Target, a DUF1232 domain-containing protein from Flavobacteriaceae: MFSKKKKEVNEEYFKEGVVSVDEGDVELAAESQEEVADKIINSGMLKKYTEIGKLMYAMLNDYRKGIYKDIPWFTIAAIAFSFLYILNPLDVVPDFIPGLGYIDDFAIITFAIRFIESDIHKYLDYKLEETK

Starting binder, a 122-residue nanobody (VHH): QVQLQESGGGLVQPGGSLRLSCAASGFTFADAILSWVRQAPGEGREWVSAIFVYSKITYYADSVKGRFTIARDNVKNTLYLLMDSLKSDDTAVYYCARLEGDSSEGTLEVIWGQGTQVTVSS

A model of the two together, with the target as the first chain:
């Protein structure tokens, strides 16, 4: 019961954070690639997402460079929000959910992965078709 | 050198089952992104399934969801594709692939196996 209610609030928290992302945040996330990667690989909870984190970065970079543009803005924003949140949640989380507080990085990246799943599938299809 | 070798293909009747194997060497298997891709005669390659080996997160194309299962054995460094309820549309060469990240460039590169033929008889 508690985990179900907390999951619903964490999902709304994630969605509201993603909506607030702008192009400056996307650029900052892209510029922070090494710092985000270091945080992930050195975290006991996040380390298992090392390879999917690399995939998310590839999606962000291919989109930003114009190499692959078939990614909706909301998906790009979700990646950027997740990376910036891992770095420092105070820089990207507005006070739009009073009394909730911050949720852990594991929950944020988990929601990002599940939220963008269809675009992950399309990107994998694109990469595997392109590289043979 | 990364090497991927598929096996387990063959001829099967519609509704039948097969298990494909992909023996992997030359990389750290436990933190890899591994994938199955298929190519039907005269068609392009179609992504089938992927597994993030460390996190155990799996993905499936809609065309195989519920019928195919991706799995791995970290002791044997082997990737599997368990194929149930096979249809004629599943006839293809099946390839194992590794997606390899280059953090300095932020891109993914693909290393391919040689492929194994699956034929679902009409």
């Amino acid at each position: 019961m508690f985990s179900k209610k907390k999951k619903e609030v964490n999902e709304e928290y994630f969605k509201e954070g993603v909506v607030s992302v702008d192009e400056g945040d996307v650029e900052l996330a892209a510029e922070s690639q090494e710092e985000v990667a270091d945080k992930i690989i050195n975290s006991g909870m996040l380390k298992k997402y090392t390879e999917i984190g690399k995939l998310m970065y590839a999606m962000l970079n291919d989109y930003r460079k114009g190499i692959y543009k078939d990614i909706p803005w909301f998906t790009i924003a979700a990646i950027a929000f997740s990376f910036l949140y891992i770095l420092n949640p105070l820089d990207v989380v507005p006070d739009f959910i009073p009394g909730l507080g911050y949720i852990d990085d594991f929950a944020i990246i988990t929601f990002a992965i599940r939220f963008i799943e269809s675009d992950i599938h399309k990107y994998l299809d694109y990469k595997l078709e392109e590289t043979k | 050198q990364v090497q991927l070798q598929e096996s387990g293909g063959g001829l099967v009747q519609p509704g039948g089952s097969l298990r494909l194997s992909c023996a992997a060497s030359g990389f750290t298997f436990a933190d890899a992104i591994l994938s199955w891709v298929r190519q039907a005669p005269g068609e392009g390659r179609e992504w089938v399934s992927a597994i993030f080996v460390y996190s155990k997160i799996t993905y499936y194309a809609d065309s195989v969801k519920g019928r195919f299962t991706i799995a791995r054995d970290n002791v044997k460094n082997t990737l599997y594709l368990l194929m149930d309820s096979l249809k004629s549309d599943d006839t293809a060469v099946y390839y194992c692939a590794r997606l390899e990240g280059d953090s300095s460039e932020g891109t993914l590169e693909v290393i391919w196996g040689q492929g194994t033929q699956v034929t679902v008889s009409s």

The site was mostly helical, with hydrophobic target residues such as I52, L55, I120, L124 and L128 set among charged ones. The starting binder's CDR2 lay against the target's K47–L55 and I113–H121 stretches, while its framework and CDR3 gathered around target L124 and L128. Numbering is sequential along each chain and follows no antibody scheme. All structures and binding outcomes here were predicted, not measured. Each candidate was made from the baseline, the best design so far, beginning with the starting binder.

For the binder carrying F52→L/Y59→H/V110→D, predicted association was disfavored relative to the baseline. In CDR2, F52 had rested on target E51, I52 and L55, and Y59 on target E117, I120 and H121. In CDR3, V110 had met target L128 and T131. The candidate could not be placed reliably. Shrinking two aromatic residues and putting a charge beside a leucine might each have contributed.

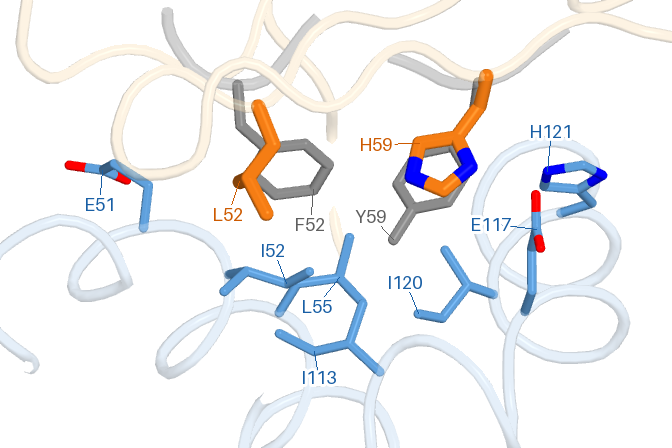
Y59→H and F52→L laid onto the earlier pose near target I52, L55, I120 and H121, with old side chains gray, new ones orange and target residues blue. The close-ups each come from a single predicted structure, whose polar contacts are dashed; some don't hold up in repeat predictions, and the text doesn't count them.

Y54→D in CDR2 — predicted call: about the same as the baseline, which was kept. The tyrosine had leaned on target K47 and K48, whereas the aspartate found no steady partner. Binder V53 picked up target K48, while binder L108 lost target A58 and binder V110 lost target L128. The ring appeared dispensable, and an acid near the two lysines brought no evident benefit.

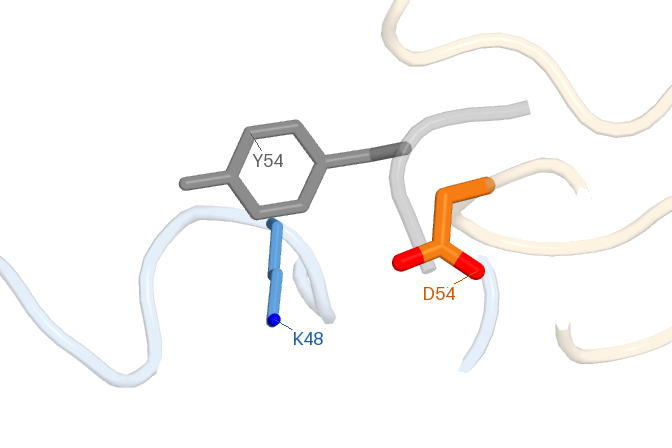
Y54→D beside target K48, with the old binder laid onto the new pose.

In silico, the D31→T/Y54→F/Y59→T candidate's affinity declined sharply relative to the baseline. In CDR1, D31 had sat near the like charge of target E51, while binder Y54 had covered target K47 and K48. Threonine at 59 removed the ring lying across target E117, I120 and H121. That was a plausible cost, but with three edits and no dependable pose, it could not be singled out.

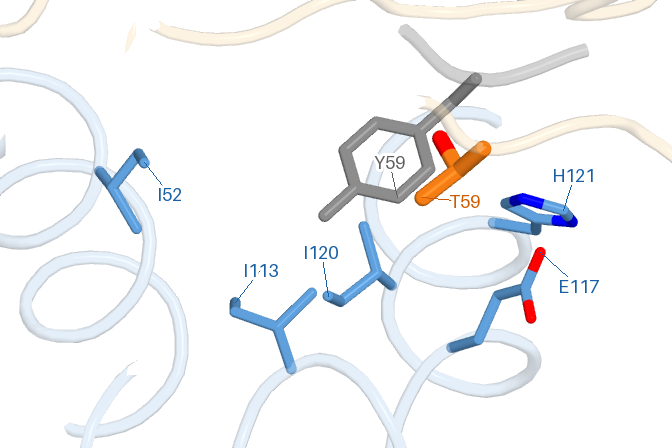
Y59→T with target I52, I113, E117, I120 and H121.

Introduced into the baseline, S35→W produced a large loss in predicted binding. This CDR1 serine had only grazed target L128, and the candidate had no trustworthy bound arrangement. Several binder side chains already surrounded that leucine, so there was probably no room for an indole.

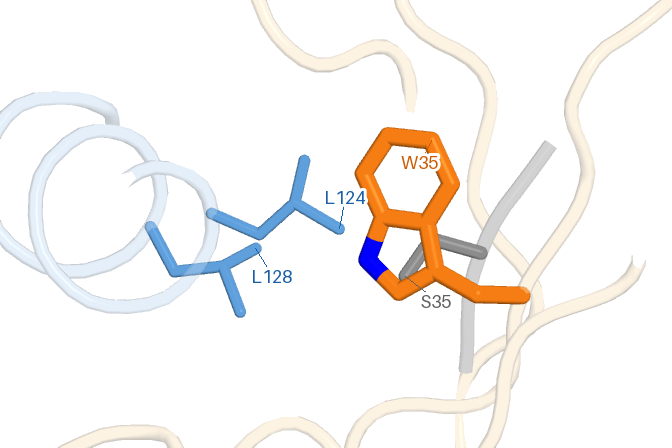
S35→W with target L124 and L128.

Engineered into the baseline, the T107→D edit greatly loosened modeled binding. The CDR3 threonine had made glancing contact with target A58 and D62. No reliable pose emerged, but repulsion between the new carboxylate and target D62 was a reasonable inference.

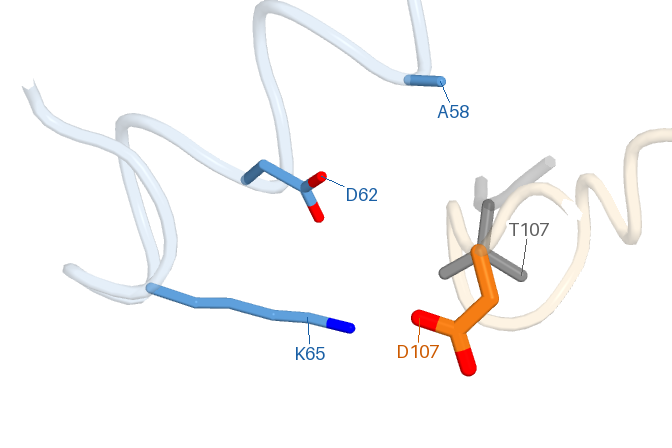
T107→D with target A58, D62 and K65.

Binder with F52→P — a much weaker predicted hit than the baseline. The phenylalanine had spanned target E51, I52 and L55, and the proline candidate's placement was uncertain. Proline offers far less hydrophobic surface and restricts the backbone, so it may have both stripped the contact and distorted CDR2.

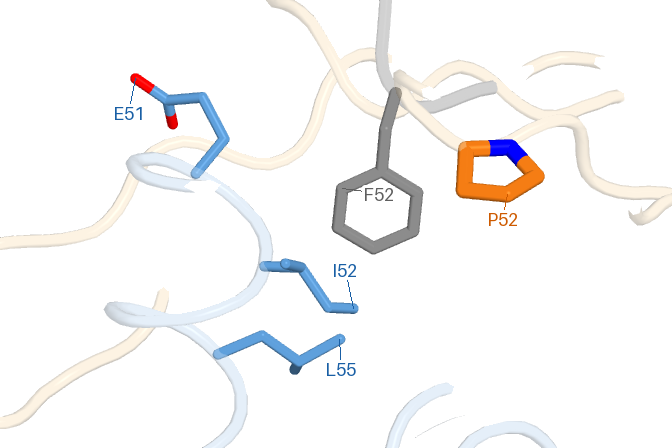
F52→P with target E51, I52 and L55.

For the binder carrying L108→D, computed association was strongly disfavored relative to the baseline. This CDR3 leucine had nestled against target L55 and A58 and made a backbone hydrogen bond to target K127. The new contacts could not be established. Aspartate is costly to remove from water, and that nonpolar patch probably offered nothing in return.

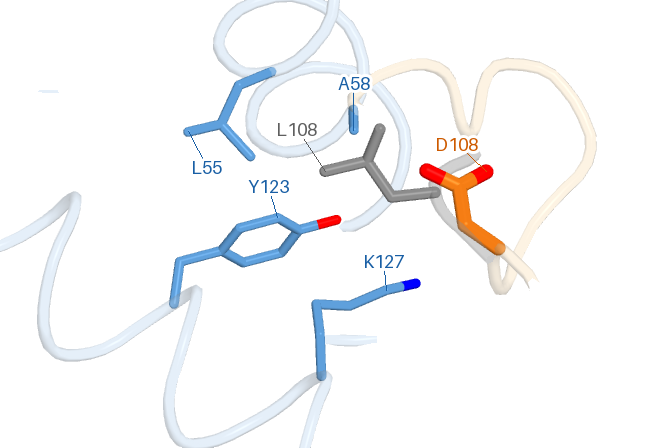
L108→D with target L55, A58, Y123 and K127.

D31→R — predicted call: far worse than the baseline. On charge alone, replacing an acid near target E51 with a base should have relieved repulsion, yet no credible pose resulted. Arginine's length or the nearby target K54 might have interfered, but the contacts did not explain the loss.

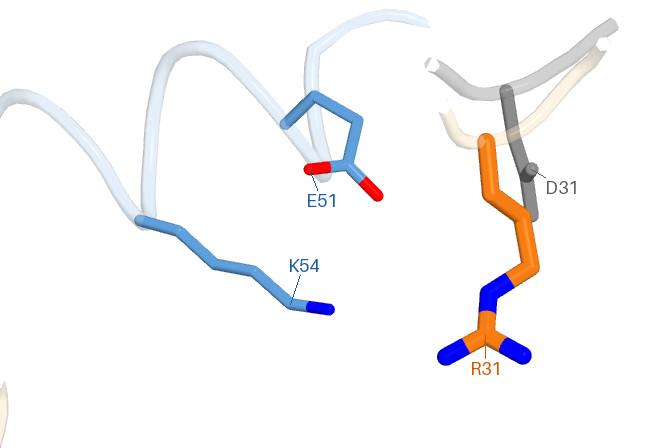
D31→R laid onto the earlier pose, with target E51 and K54.

In silico, the L99→I candidate's affinity declined relative to the baseline. The CDR3 leucine had fitted against target L124 and L128, and its isomer could not be positioned with confidence. Isoleucine is similarly hydrophobic but branches closer to the backbone, which suggested that shape mattered here.

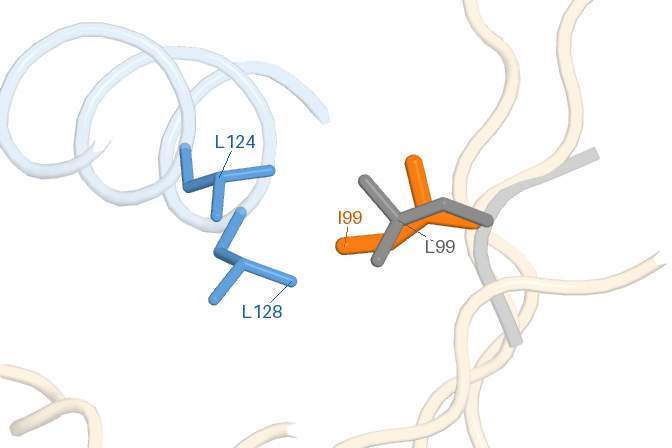
L99→I with target L124 and L128.

Introduced into the baseline, A97→F produced a steep drop in expected binding. The alanine, at the base of CDR3, had just reached target L128. The candidate gave no convincing complex, perhaps because a phenyl ring crowded the binder residues already around that leucine.

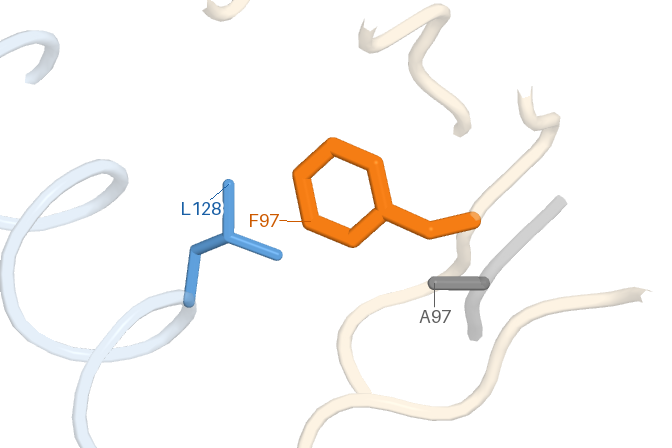
A97→F with target L128.

Engineered into the baseline, the S103→E edit loosened predicted binding. This CDR3 serine had shared a backbone hydrogen bond with target Q33, and the candidate's pose was unresolved. A new side chain need not break such a bond, so the cause was unclear, though a longer, charged residue might have unsettled the loop.

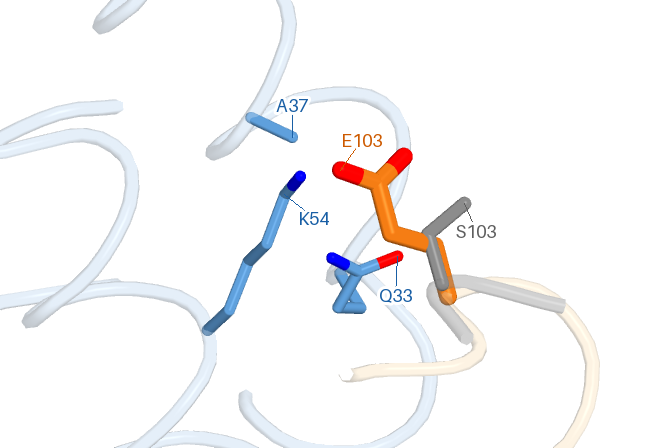
S103→E with target Q33, A37 and K54.

Binder with G101→F — a far stronger predicted hit than the baseline. The CDR3 glycine had merely brushed target K54, whereas the phenylalanine settled against target Q33, K54 and Y57. Binder G106 also gained a backbone hydrogen bond to target N61. The ring probably covered unused surface, where a tyrosine and the aliphatic stem of a lysine suit an aromatic partner, and replacing glycine may have steadied the loop. This candidate became the baseline, carrying F101 forward.

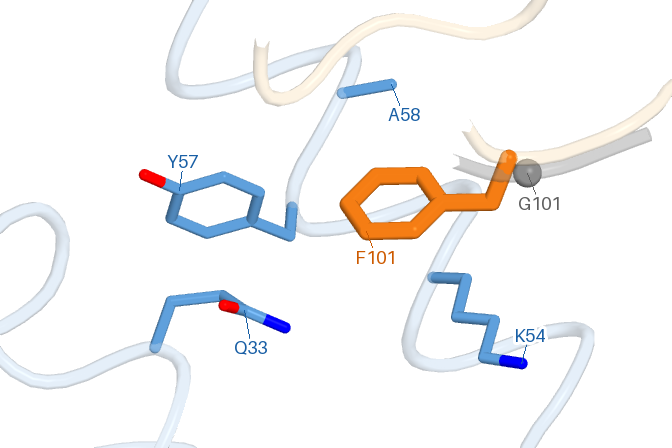
G101→F with target Q33, K54, Y57 and A58.

For the binder carrying A97→Y, modeled association was heavily disfavored relative to the new baseline. Despite its size, the tyrosine only skimmed target L124 and L128, little more than alanine had done. Binder R45 gained target L128 and binder V110 gained target T131, but framework W47 lost target D125 and L128, and binder S55 lost target Y49. Together with the phenylalanine result, this suggested that bulk at 97 displaced better contacts.

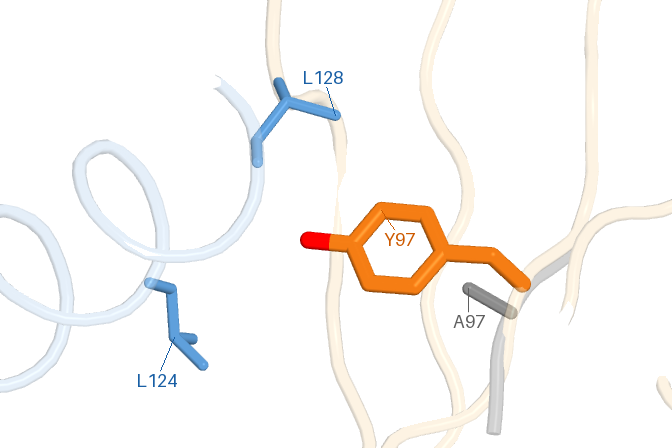
A97→Y with target L124 and L128.

S55→R — predicted call: far worse than the baseline. The CDR2 serine had sat against target Y49, while the arginine held no lasting contact. Binder V53 gained target K48 and Y49, and binder F101 gained target A58, but binder Y54 and Y59 lost target K47 and I120, respectively. A long cation may have been unwelcome beside this lysine-bearing target loop, shifting CDR2.

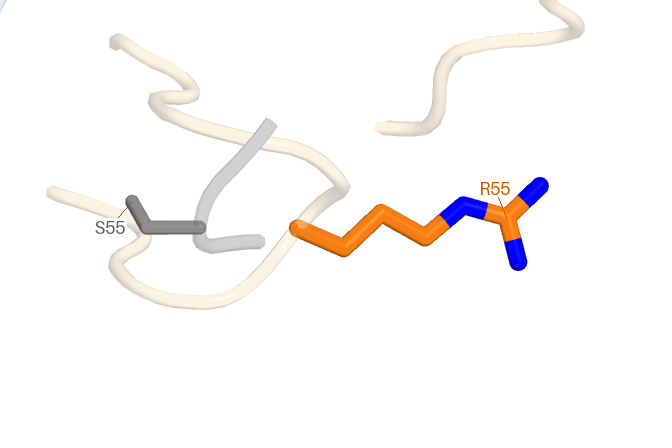
S55→R, with the old binder laid onto the new pose and no target residue near enough to be drawn.

In silico, the D31→H/Y59→F/T107→R candidate's affinity improved over the baseline. Binder H31 formed a hydrogen bond to target E51, which the aspartate had scarcely contacted. Binder F59 kept the tyrosine's contacts with target I52, E117, I120 and H121, so the hydroxyl seemed unnecessary. Binder R107 replaced the threonine's faint contacts with a salt bridge to target D62 and packing against target I67, although it also approached the like charge of target K127. Binder S55 lost target Y49. The salt bridge fitted the earlier loss with aspartate at 107, but no edit was isolated as the cause of the gain. All three were carried into the baseline.

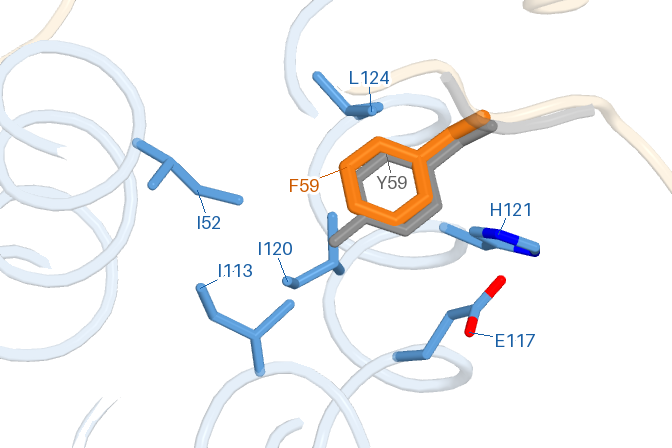
Y59→F with target I52, E117, I120 and H121.

Introduced into the baseline, A50→G/Y54→F/S55→N produced a large loss in computed binding. Within CDR2, G50 gave up the alanine's slight contact with target L124, and F54 kept target K48 while adding target Y49. Binder N55 traded the serine's contact with target K48 for marginal ones with target Y49 and I52. Binder I33 gained target L55 and binder L99 gained target L124, but binder H31 and F52 both lost target E51, and binder I57 lost target Y49. The loop seemed to have reseated unfavorably, for reasons not traceable to one edit.

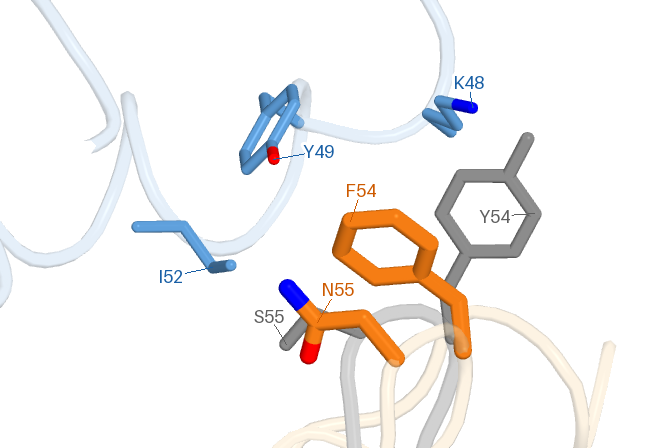
Y54→F and S55→N with target K48, Y49 and I52, the old binder laid onto the new pose.

Engineered into the baseline, the H31→K/F101→W/V110→K edits severely loosened predicted binding. They replaced the histidine bonded to target E51, the ring seated on target Q33, K54 and Y57, and the valine against target L128. No reliable complex was obtained. A long cation at 31, an oversized ring at 101 and a charge beside the target leucine were all possible causes, and could not be separated.

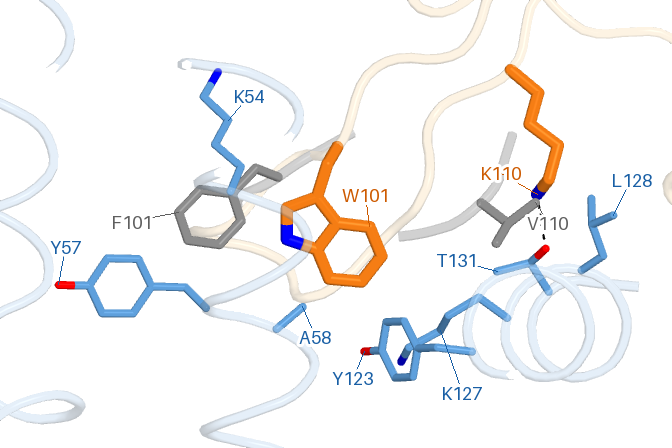
F101→W and V110→K with target K54, Y57, K127, L128 and T131.

The best design overall carried D31→H/Y59→F/G101→F/T107→R and ranked far above the start in predicted binding, with a confidently modeled interface.

Its sequence: QVQLQESGGGLVQPGGSLRLSCAASGFTFAHAILSWVRQAPGEGREWVSAIFVYSKITFYADSVKGRFTIARDNVKNTLYLLMDSLKSDDTAVYYCARLEFDSSEGRLEVIWGQGTQVTVSS

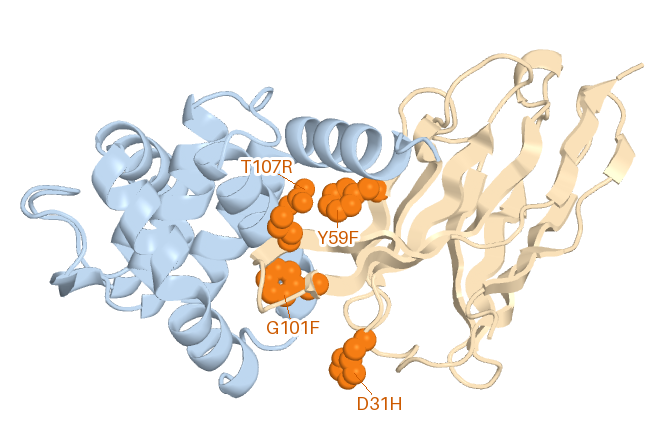
The whole final complex, with the target pale blue, the binder pale orange and the side chains that differ from the start as orange spheres.

Against this target, the predictions favored a closely fitted hydrophobic interface with matched polar contacts around it. Binder F52 and L108 covered the patch around target L55, and an aromatic ring at binder 59 lay across target I52, E117, I120 and H121. Framework V37, W47 and W112 joined CDR3 L99 and V110 around target L128, although those framework positions were never varied. The clearest single gain came from phenylalanine at binder 101, against target Q33, K54 and Y57. Histidine at 31 facing target E51 and arginine at 107 facing target D62 were favored as a set with F59. Binder position 54 tolerated the loss of its ring.

The predictions disfavored bulky aromatics at binder 35 and 97, proline at 52, isoleucine at 99, acids at 103, 107 and 108, and arginine at 31 or 55. Charge at 110 was also suspect, though it appeared only alongside other edits. Overall, they favored keeping the packing around target L128 intact and adding contact from the middle of CDR3.